Student: The target is a thioesterase from Rhizobiaceae.

Target sequence: MITGVAGGSVNKEPVGFLEFEVPFRDVDMHGEMYRAVYVHRAEEALATFWARRPASKGDPHFTVAKVTCTFHAALRLGDAVRMDVHVSKIGVKSAGFIVRMTRGNDEVAEAEIVWTACDREKKEPVALPEDLRDWLYQFLD

Starting minibinder sequence: SNTMEYELASPADVELFLEIYKELLKEGKGLDDALEVVREKYGEEKWLRIAFYAYANEDELEERARQ

Tutor: All the structures and binding effects we discuss are computed predictions, not measurements.

Student: What happens with glutamine in place of the binder's Tyr55, in its third helix?

Tutor: Predicted binding is greatly reduced. Tyr55 rests against the target's Lys93 and Pro125 and makes a backbone hydrogen bond with its Ser94. With glutamine, the binder has no reliable placement on the target. A flexible polar side chain probably cannot substitute for a broad ring lying against proline and the hydrocarbon part of lysine.

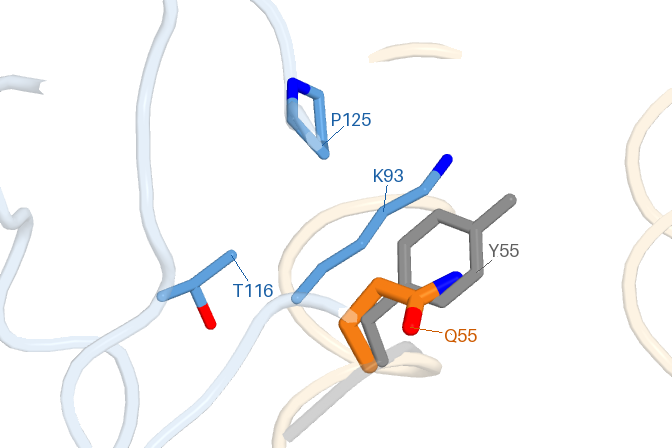
Glutamine (orange) in place of the binder's Tyr55 (gray), with target residues Lys93, Thr116 and Pro125 in blue. Throughout, dashed lines are the polar contacts of just the one model drawn; a bond that most other predictions lack is treated as absent in the text.

Student: What about proline in place of Glu7 and glutamine in place of Leu8, where the binder's first strand becomes a loop?

Tutor: This design is predicted to bind far worse. Glu7 only grazes the target, but Leu8 touches target Ala65 and pairs with its backbone. The new arrangement is uncertain. Proline may distort the strand, or glutamine may weaken the nonpolar contact; their effects cannot be separated.

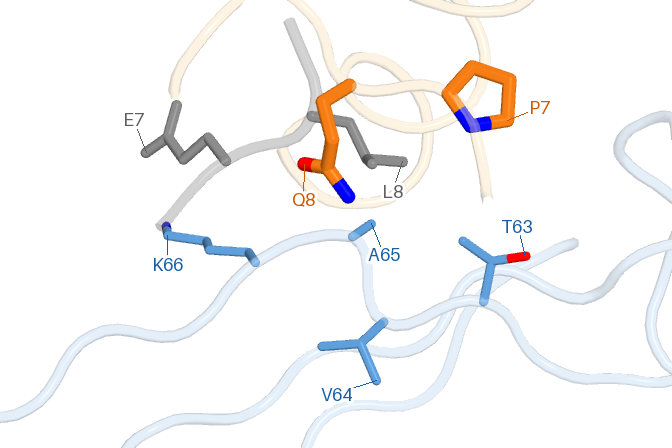
Proline in place of Glu7 and glutamine in place of Leu8, overlaid on the earlier pose beside target Thr63, Val64, Ala65 and Lys66.

Student: And isoleucine in place of Phe52, in the binder's third helix?

Tutor: Predicted binding is improved, making this the current lead. Like phenylalanine, isoleucine contacts the target's Thr63, Thr116, Cys118 and Pro125, but it gains Ala65 and gives up Glu124. The compact, branched side chain seems to fit this patch better, even though binder Leu8 and Leu48 lose their packing against target Ala65 and Glu124, respectively.

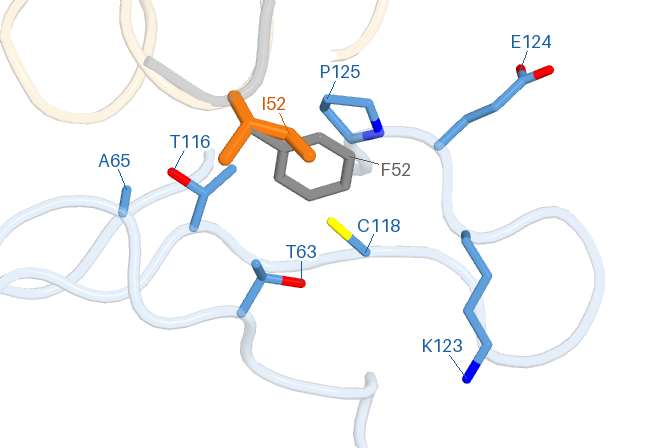
Isoleucine in place of Phe52, with target residues including Thr63, Ala65, Thr116, Cys118 and Pro125.

Student: Keeping Ile52, what if the binder has glutamine in place of Tyr55 and phenylalanine in place of Ala56?

Tutor: Predicted binding falls sharply, and no dependable complex emerges. Glutamine is already unfavorable on its own. Ala56 sits against target Val114 and makes a backbone hydrogen bond with target Lys89, so a large ring might crowd that spot, but this pair cannot establish that.

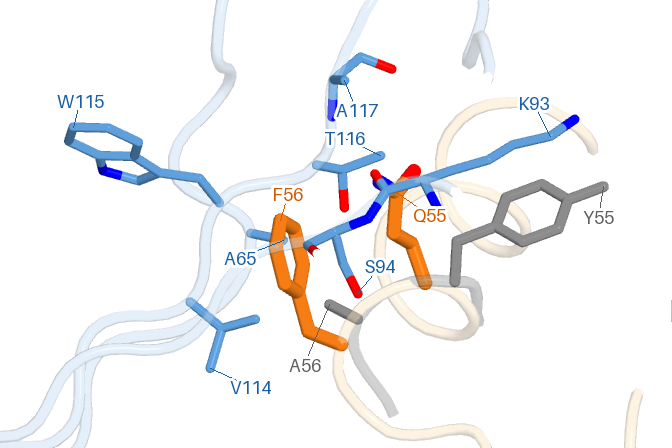
Glutamine in place of Tyr55 and phenylalanine in place of Ala56, overlaid on the earlier pose near target Lys93, Ser94 and Val114.

Student: How does leucine in place of Ala51 fare, in the same helix?

Tutor: It is predicted to bind much worse. Ala51 just brushes target Pro125 in the current lead, and with leucine the binder's position is unresolved. There may be too little room for a larger side chain.

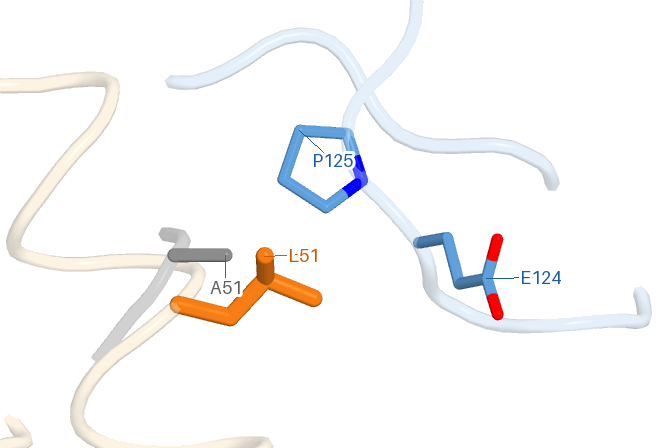
Leucine in place of Ala51, beside target Glu124 and Pro125.

Student: What about glycine in place of the binder's Glu5, with valine in place of Ile52?

Tutor: Predicted binding is strongly reduced. Glu5 lies against target Thr68, while Ile52 covers the patch around target Thr116; the new contacts cannot be assigned reliably. Glycine could loosen the binder's strand, and valine, one carbon smaller than isoleucine, could leave a gap.

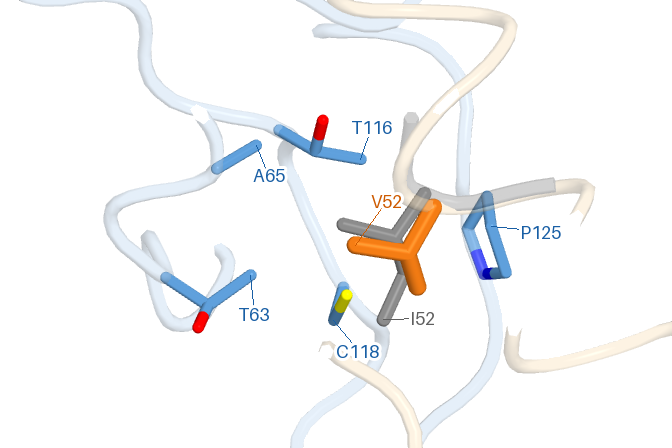
Valine in place of Ile52, with target Thr63, Ala65, Thr116, Cys118 and Pro125.

Student: And serine in place of Thr3, on the binder's strand?

Tutor: This design is predicted to bind worse. Thr3 only skims target residues Thr68 to Phe71, and serine makes no lasting contact. The binder shifts: its Tyr6 reaches target Lys123, but its Asn2 and Met4 lose their backbone hydrogen bonds to target Phe71 and Cys69, and Met4 leaves target Arg35. Threonine favors extended strands, so it may help keep its neighbors aligned.

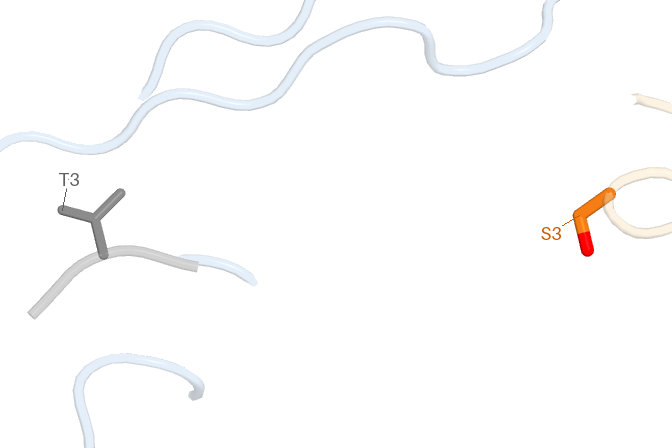
Serine in place of Thr3, with the old binder overlaid on the new pose and no target residue near enough to draw.

Student: What does glutamine in place of the neighboring Met4 do?

Tutor: It reduces predicted binding. Met4 nestles against the target's Arg35 and Phe71 and pairs with the backbone of its Cys69. Glutamine leaves the complex poorly defined. It is similar in length but polar, which suggests that this site prefers a hydrophobic side chain.

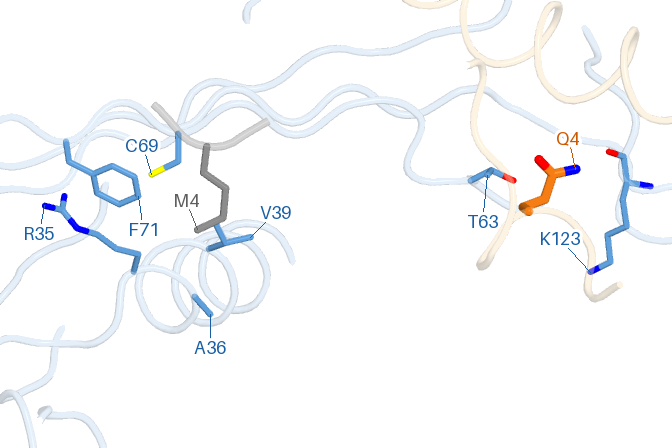
Glutamine in place of Met4, overlaid on the earlier pose near target Arg35, Val39, Cys69 and Phe71.

Student: How about isoleucine in place of the binder's Thr3?

Tutor: Predicted binding is greatly reduced, with no trustworthy placement. Threonine's faint contacts do not explain this. Isoleucine keeps the branching and serine keeps the hydroxyl, so perhaps the position benefits from having both.

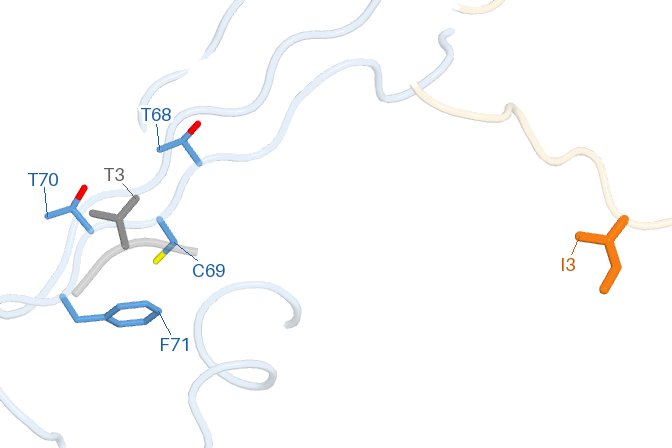
Isoleucine in place of Thr3, overlaid on the earlier pose beside target Thr68, Cys69, Thr70 and Phe71.

Student: Suppose the binder's third helix has arginine in place of both Leu48 and Glu60?

Tutor: That design is predicted to bind far worse. Leu48 lightly touches the target loop from Lys123 to Pro125, and Glu60 forms a salt bridge with target Lys66. The new geometry is uncertain, but Arg60 would trade attraction to that lysine for likely repulsion. Arg48 may contribute too.

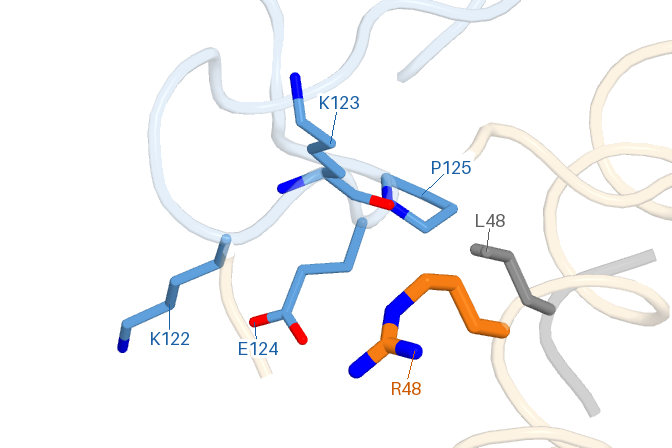
Arginine in place of Leu48, near target Lys122, Lys123, Glu124 and Pro125.

Student: What follows from glutamate in place of Leu8 and leucine in place of Ile52 in the binder?

Tutor: A large drop in predicted binding. Leu8 skirts the target's Thr63 to Ala65, beside the patch that Ile52 occupies, and the altered binder finds no clear position. A charge may be unwelcome there, or leucine's different branching may fit poorly.

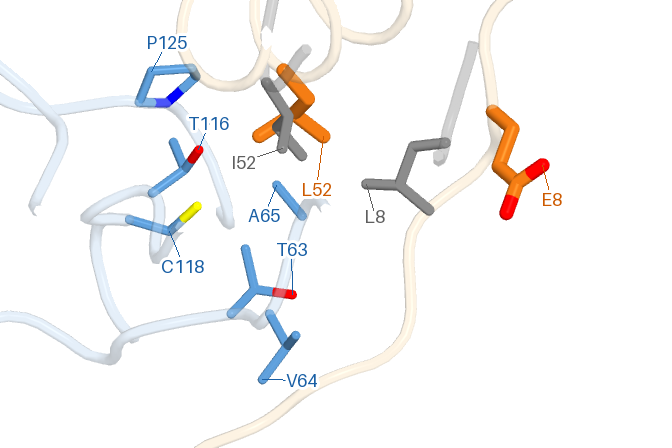
Glutamate in place of Leu8 and leucine in place of Ile52, with target residues including Thr63, Ala65 and Thr116.

Student: And asparagine in place of both Glu44 and Ile52, in the binder's third helix?

Tutor: Predicted binding is much reduced, and the new contacts are uncertain. Glu44 lies near the like charge of target Glu124, so neutralizing it could ease repulsion. Any such benefit may be outweighed by putting a polar amide where Ile52 makes nonpolar contacts, though neither replacement appears alone.

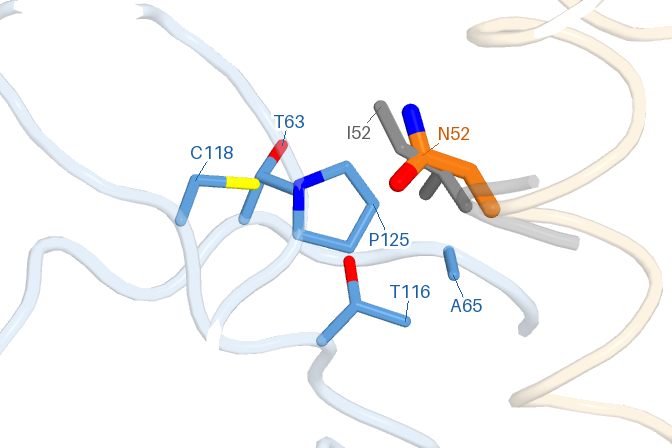
Asparagine in place of Ile52, among target Thr63, Ala65, Thr116, Cys118 and Pro125.

Student: What about leucine in place of the binder's Asn2, with glutamine in place of Leu48?

Tutor: The pair is predicted to bind much worse, without a convincing bound arrangement. Asn2 lies against target Phe71 and hydrogen bonds to its backbone through both main chain and side chain. Leucine cannot make that side-chain bond, a plausible cost, although changing Leu48 at the interface's edge may also matter.

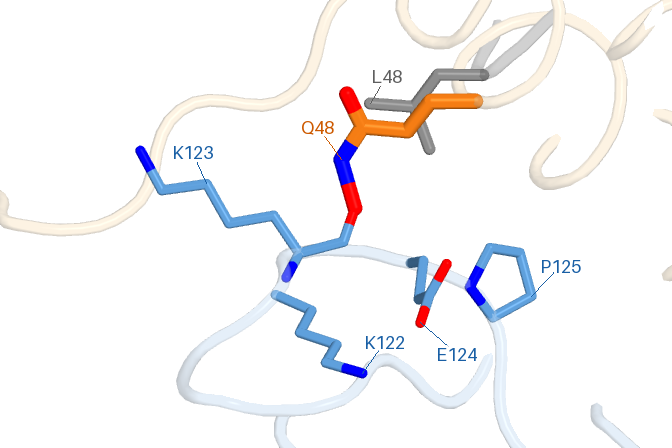
Glutamine in place of Leu48, beside target Lys122, Lys123, Glu124 and Pro125.

Student: How does the binder do with asparagine in place of Tyr6 and valine in place of Tyr55?

Tutor: Its predicted binding falls steeply. Tyr6 contacts target Val67 and pairs with its backbone, while Tyr55 covers target Lys93 and Pro125. No reliable complex remains, possibly because the smaller side chains remove contact surface from both strand and helix.

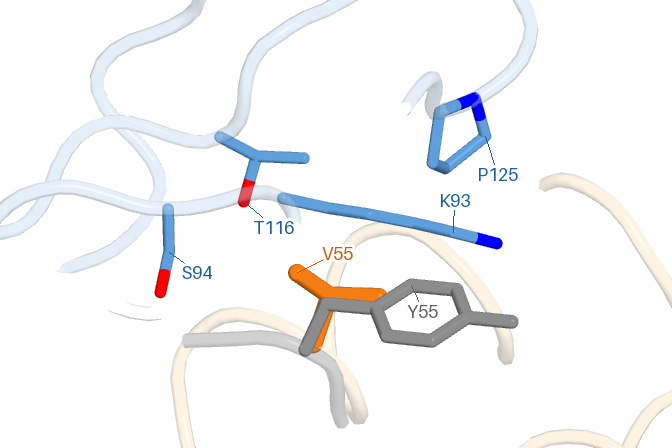
Valine in place of Tyr55, with target Lys93, Ser94, Thr116 and Pro125.

Student: And asparagine in place of Glu7, on the binder's strand?

Tutor: Predicted binding is greatly improved, and Asn7 joins Ile52 in the current lead. Old and new residues alike only graze target Ala65 and Lys66, so their own contacts do not explain the gain. Elsewhere, binder Met4 now reaches target Val39 and binder Leu8 regains target Ala65, hinting that the strand settles more snugly.

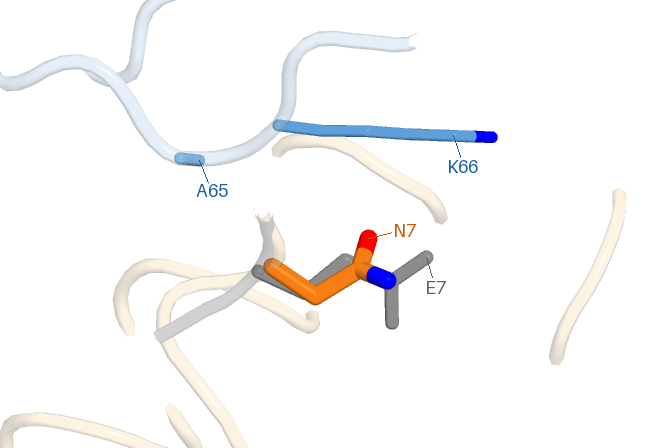
Asparagine in place of Glu7, near target Ala65 and Lys66.

Student: On that design, what about phenylalanine in place of Met4 and lysine in place of Leu8?

Tutor: This is predicted to bind better and becomes the current lead. Phe4 keeps the contacts with target Val39 and Phe71 and the backbone pairing with Cys69, while exchanging Arg35 for Val67. Lys8 meets target Ala65 as leucine does, and binder Ile52 loses target Pro125. The ring plausibly suits its hydrophobic neighbors, but the credit belongs to the pair.

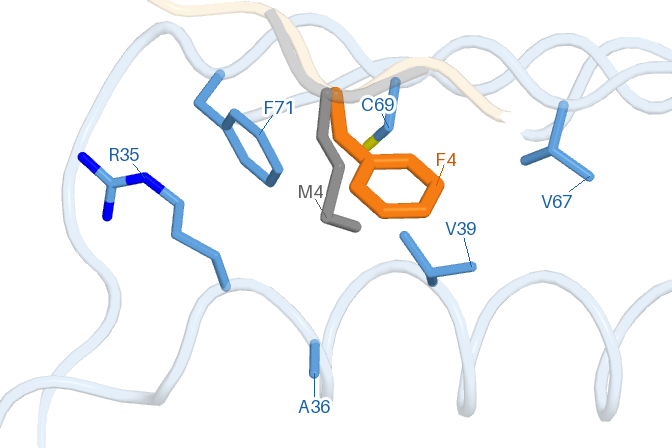
Phenylalanine in place of Met4, with target residues including Arg35, Val39, Val67 and Phe71.

Student: What if the binder now has phenylalanine in place of Ile52, restoring the starting residue?

Tutor: Predicted binding is sharply reduced, so Ile52 stays. The ring recovers target Glu124 and Pro125 but loses Ala65, and binder Leu48 also returns to Glu124. As in the earlier comparison, the fit near Ala65 appears to matter more than touching additional residues.

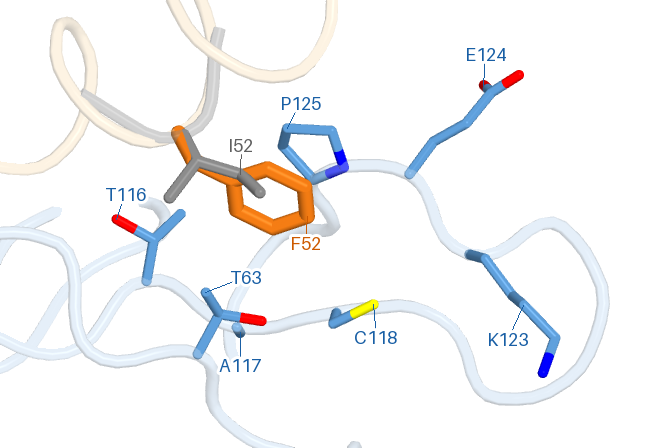
Phenylalanine in place of Ile52, with target residues including Thr63, Thr116, Cys118, Glu124 and Pro125.

Student: And tyrosine in place of the binder's Lys8, with serine in place of Asn57 in its third helix?

Tutor: Predicted binding is improved, and both replacements are kept. Tyr8 preserves the packing and backbone bond with target Ala65 and adds target Thr63. Ser57 gives up asparagine's hydrogen bond to target Lys66, from which binder Tyr6 also withdraws. Meanwhile, the binder's Phe4, Leu48 and Ile52 gain contact with target Cys69, Glu124 and Pro125, respectively. Broader packing may outweigh the lost bond, though neither replacement is isolated.

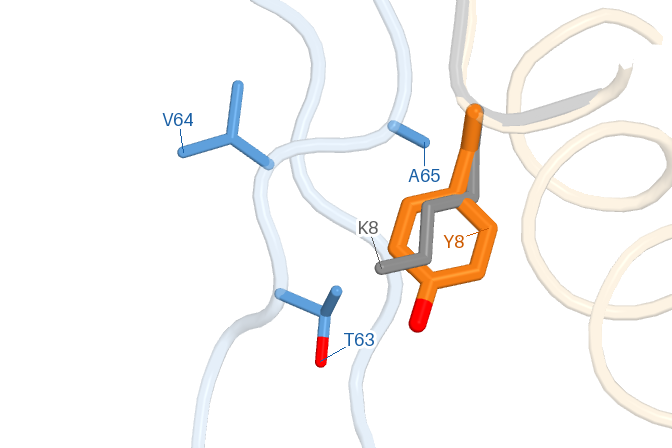
Tyrosine in place of Lys8, beside target Thr63, Val64 and Ala65.

Student: Which design is best overall?

Tutor: That one, which is predicted to bind far better than the starting design. It carries Phe4, Asn7, Tyr8, Ile52 and Ser57.

Its sequence is: SNTFEYNYASPADVELFLEIYKELLKEGKGLDDALEVVREKYGEEKWLRIAIYAYASEDELEERARQ

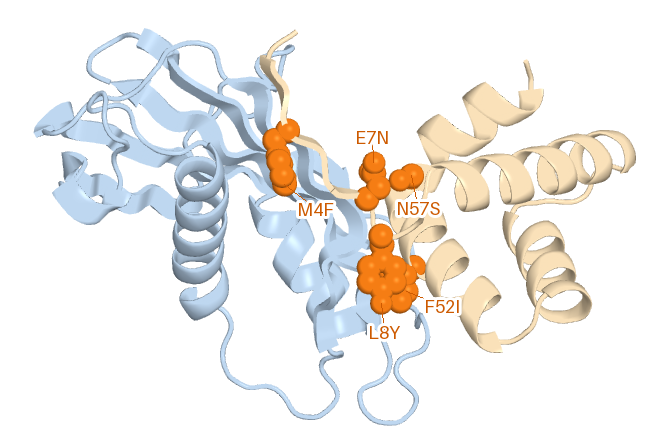
The whole final complex, with the target pale blue, the binder pale orange and the side chains that differ from the start as orange spheres.

Student: So what does this target want from a binder?

Tutor: The predictions favor a strand and adjoining loop whose positions 2, 4, 6 and 8 pair with the backbone of target Phe71, Cys69, Val67 and Ala65. The preferred combination has asparagine at binder position 2 and aromatic side chains at 4, 6 and 8. Between them, Thr3 and Asn7 are favored despite making little contact.

In the binder's third helix, they favor a small Ala51, isoleucine at 52 against the target's Thr63, Ala65, Thr116 and Cys118, and tyrosine at 55 against its Lys93 and Pro125. The best design also retains Ala56 against target Val114, Trp47 against target Glu124, and salt bridges from Arg39 and Glu60 to target Glu124 and Lys66.

They disfavor glutamine at binder position 4 or 55, serine or isoleucine at 3, leucine at 51 and phenylalanine at 52. Glycine or proline in the strand, valine, leucine or asparagine at 52, and a positive charge at 60 also look risky, though that evidence comes only from paired replacements.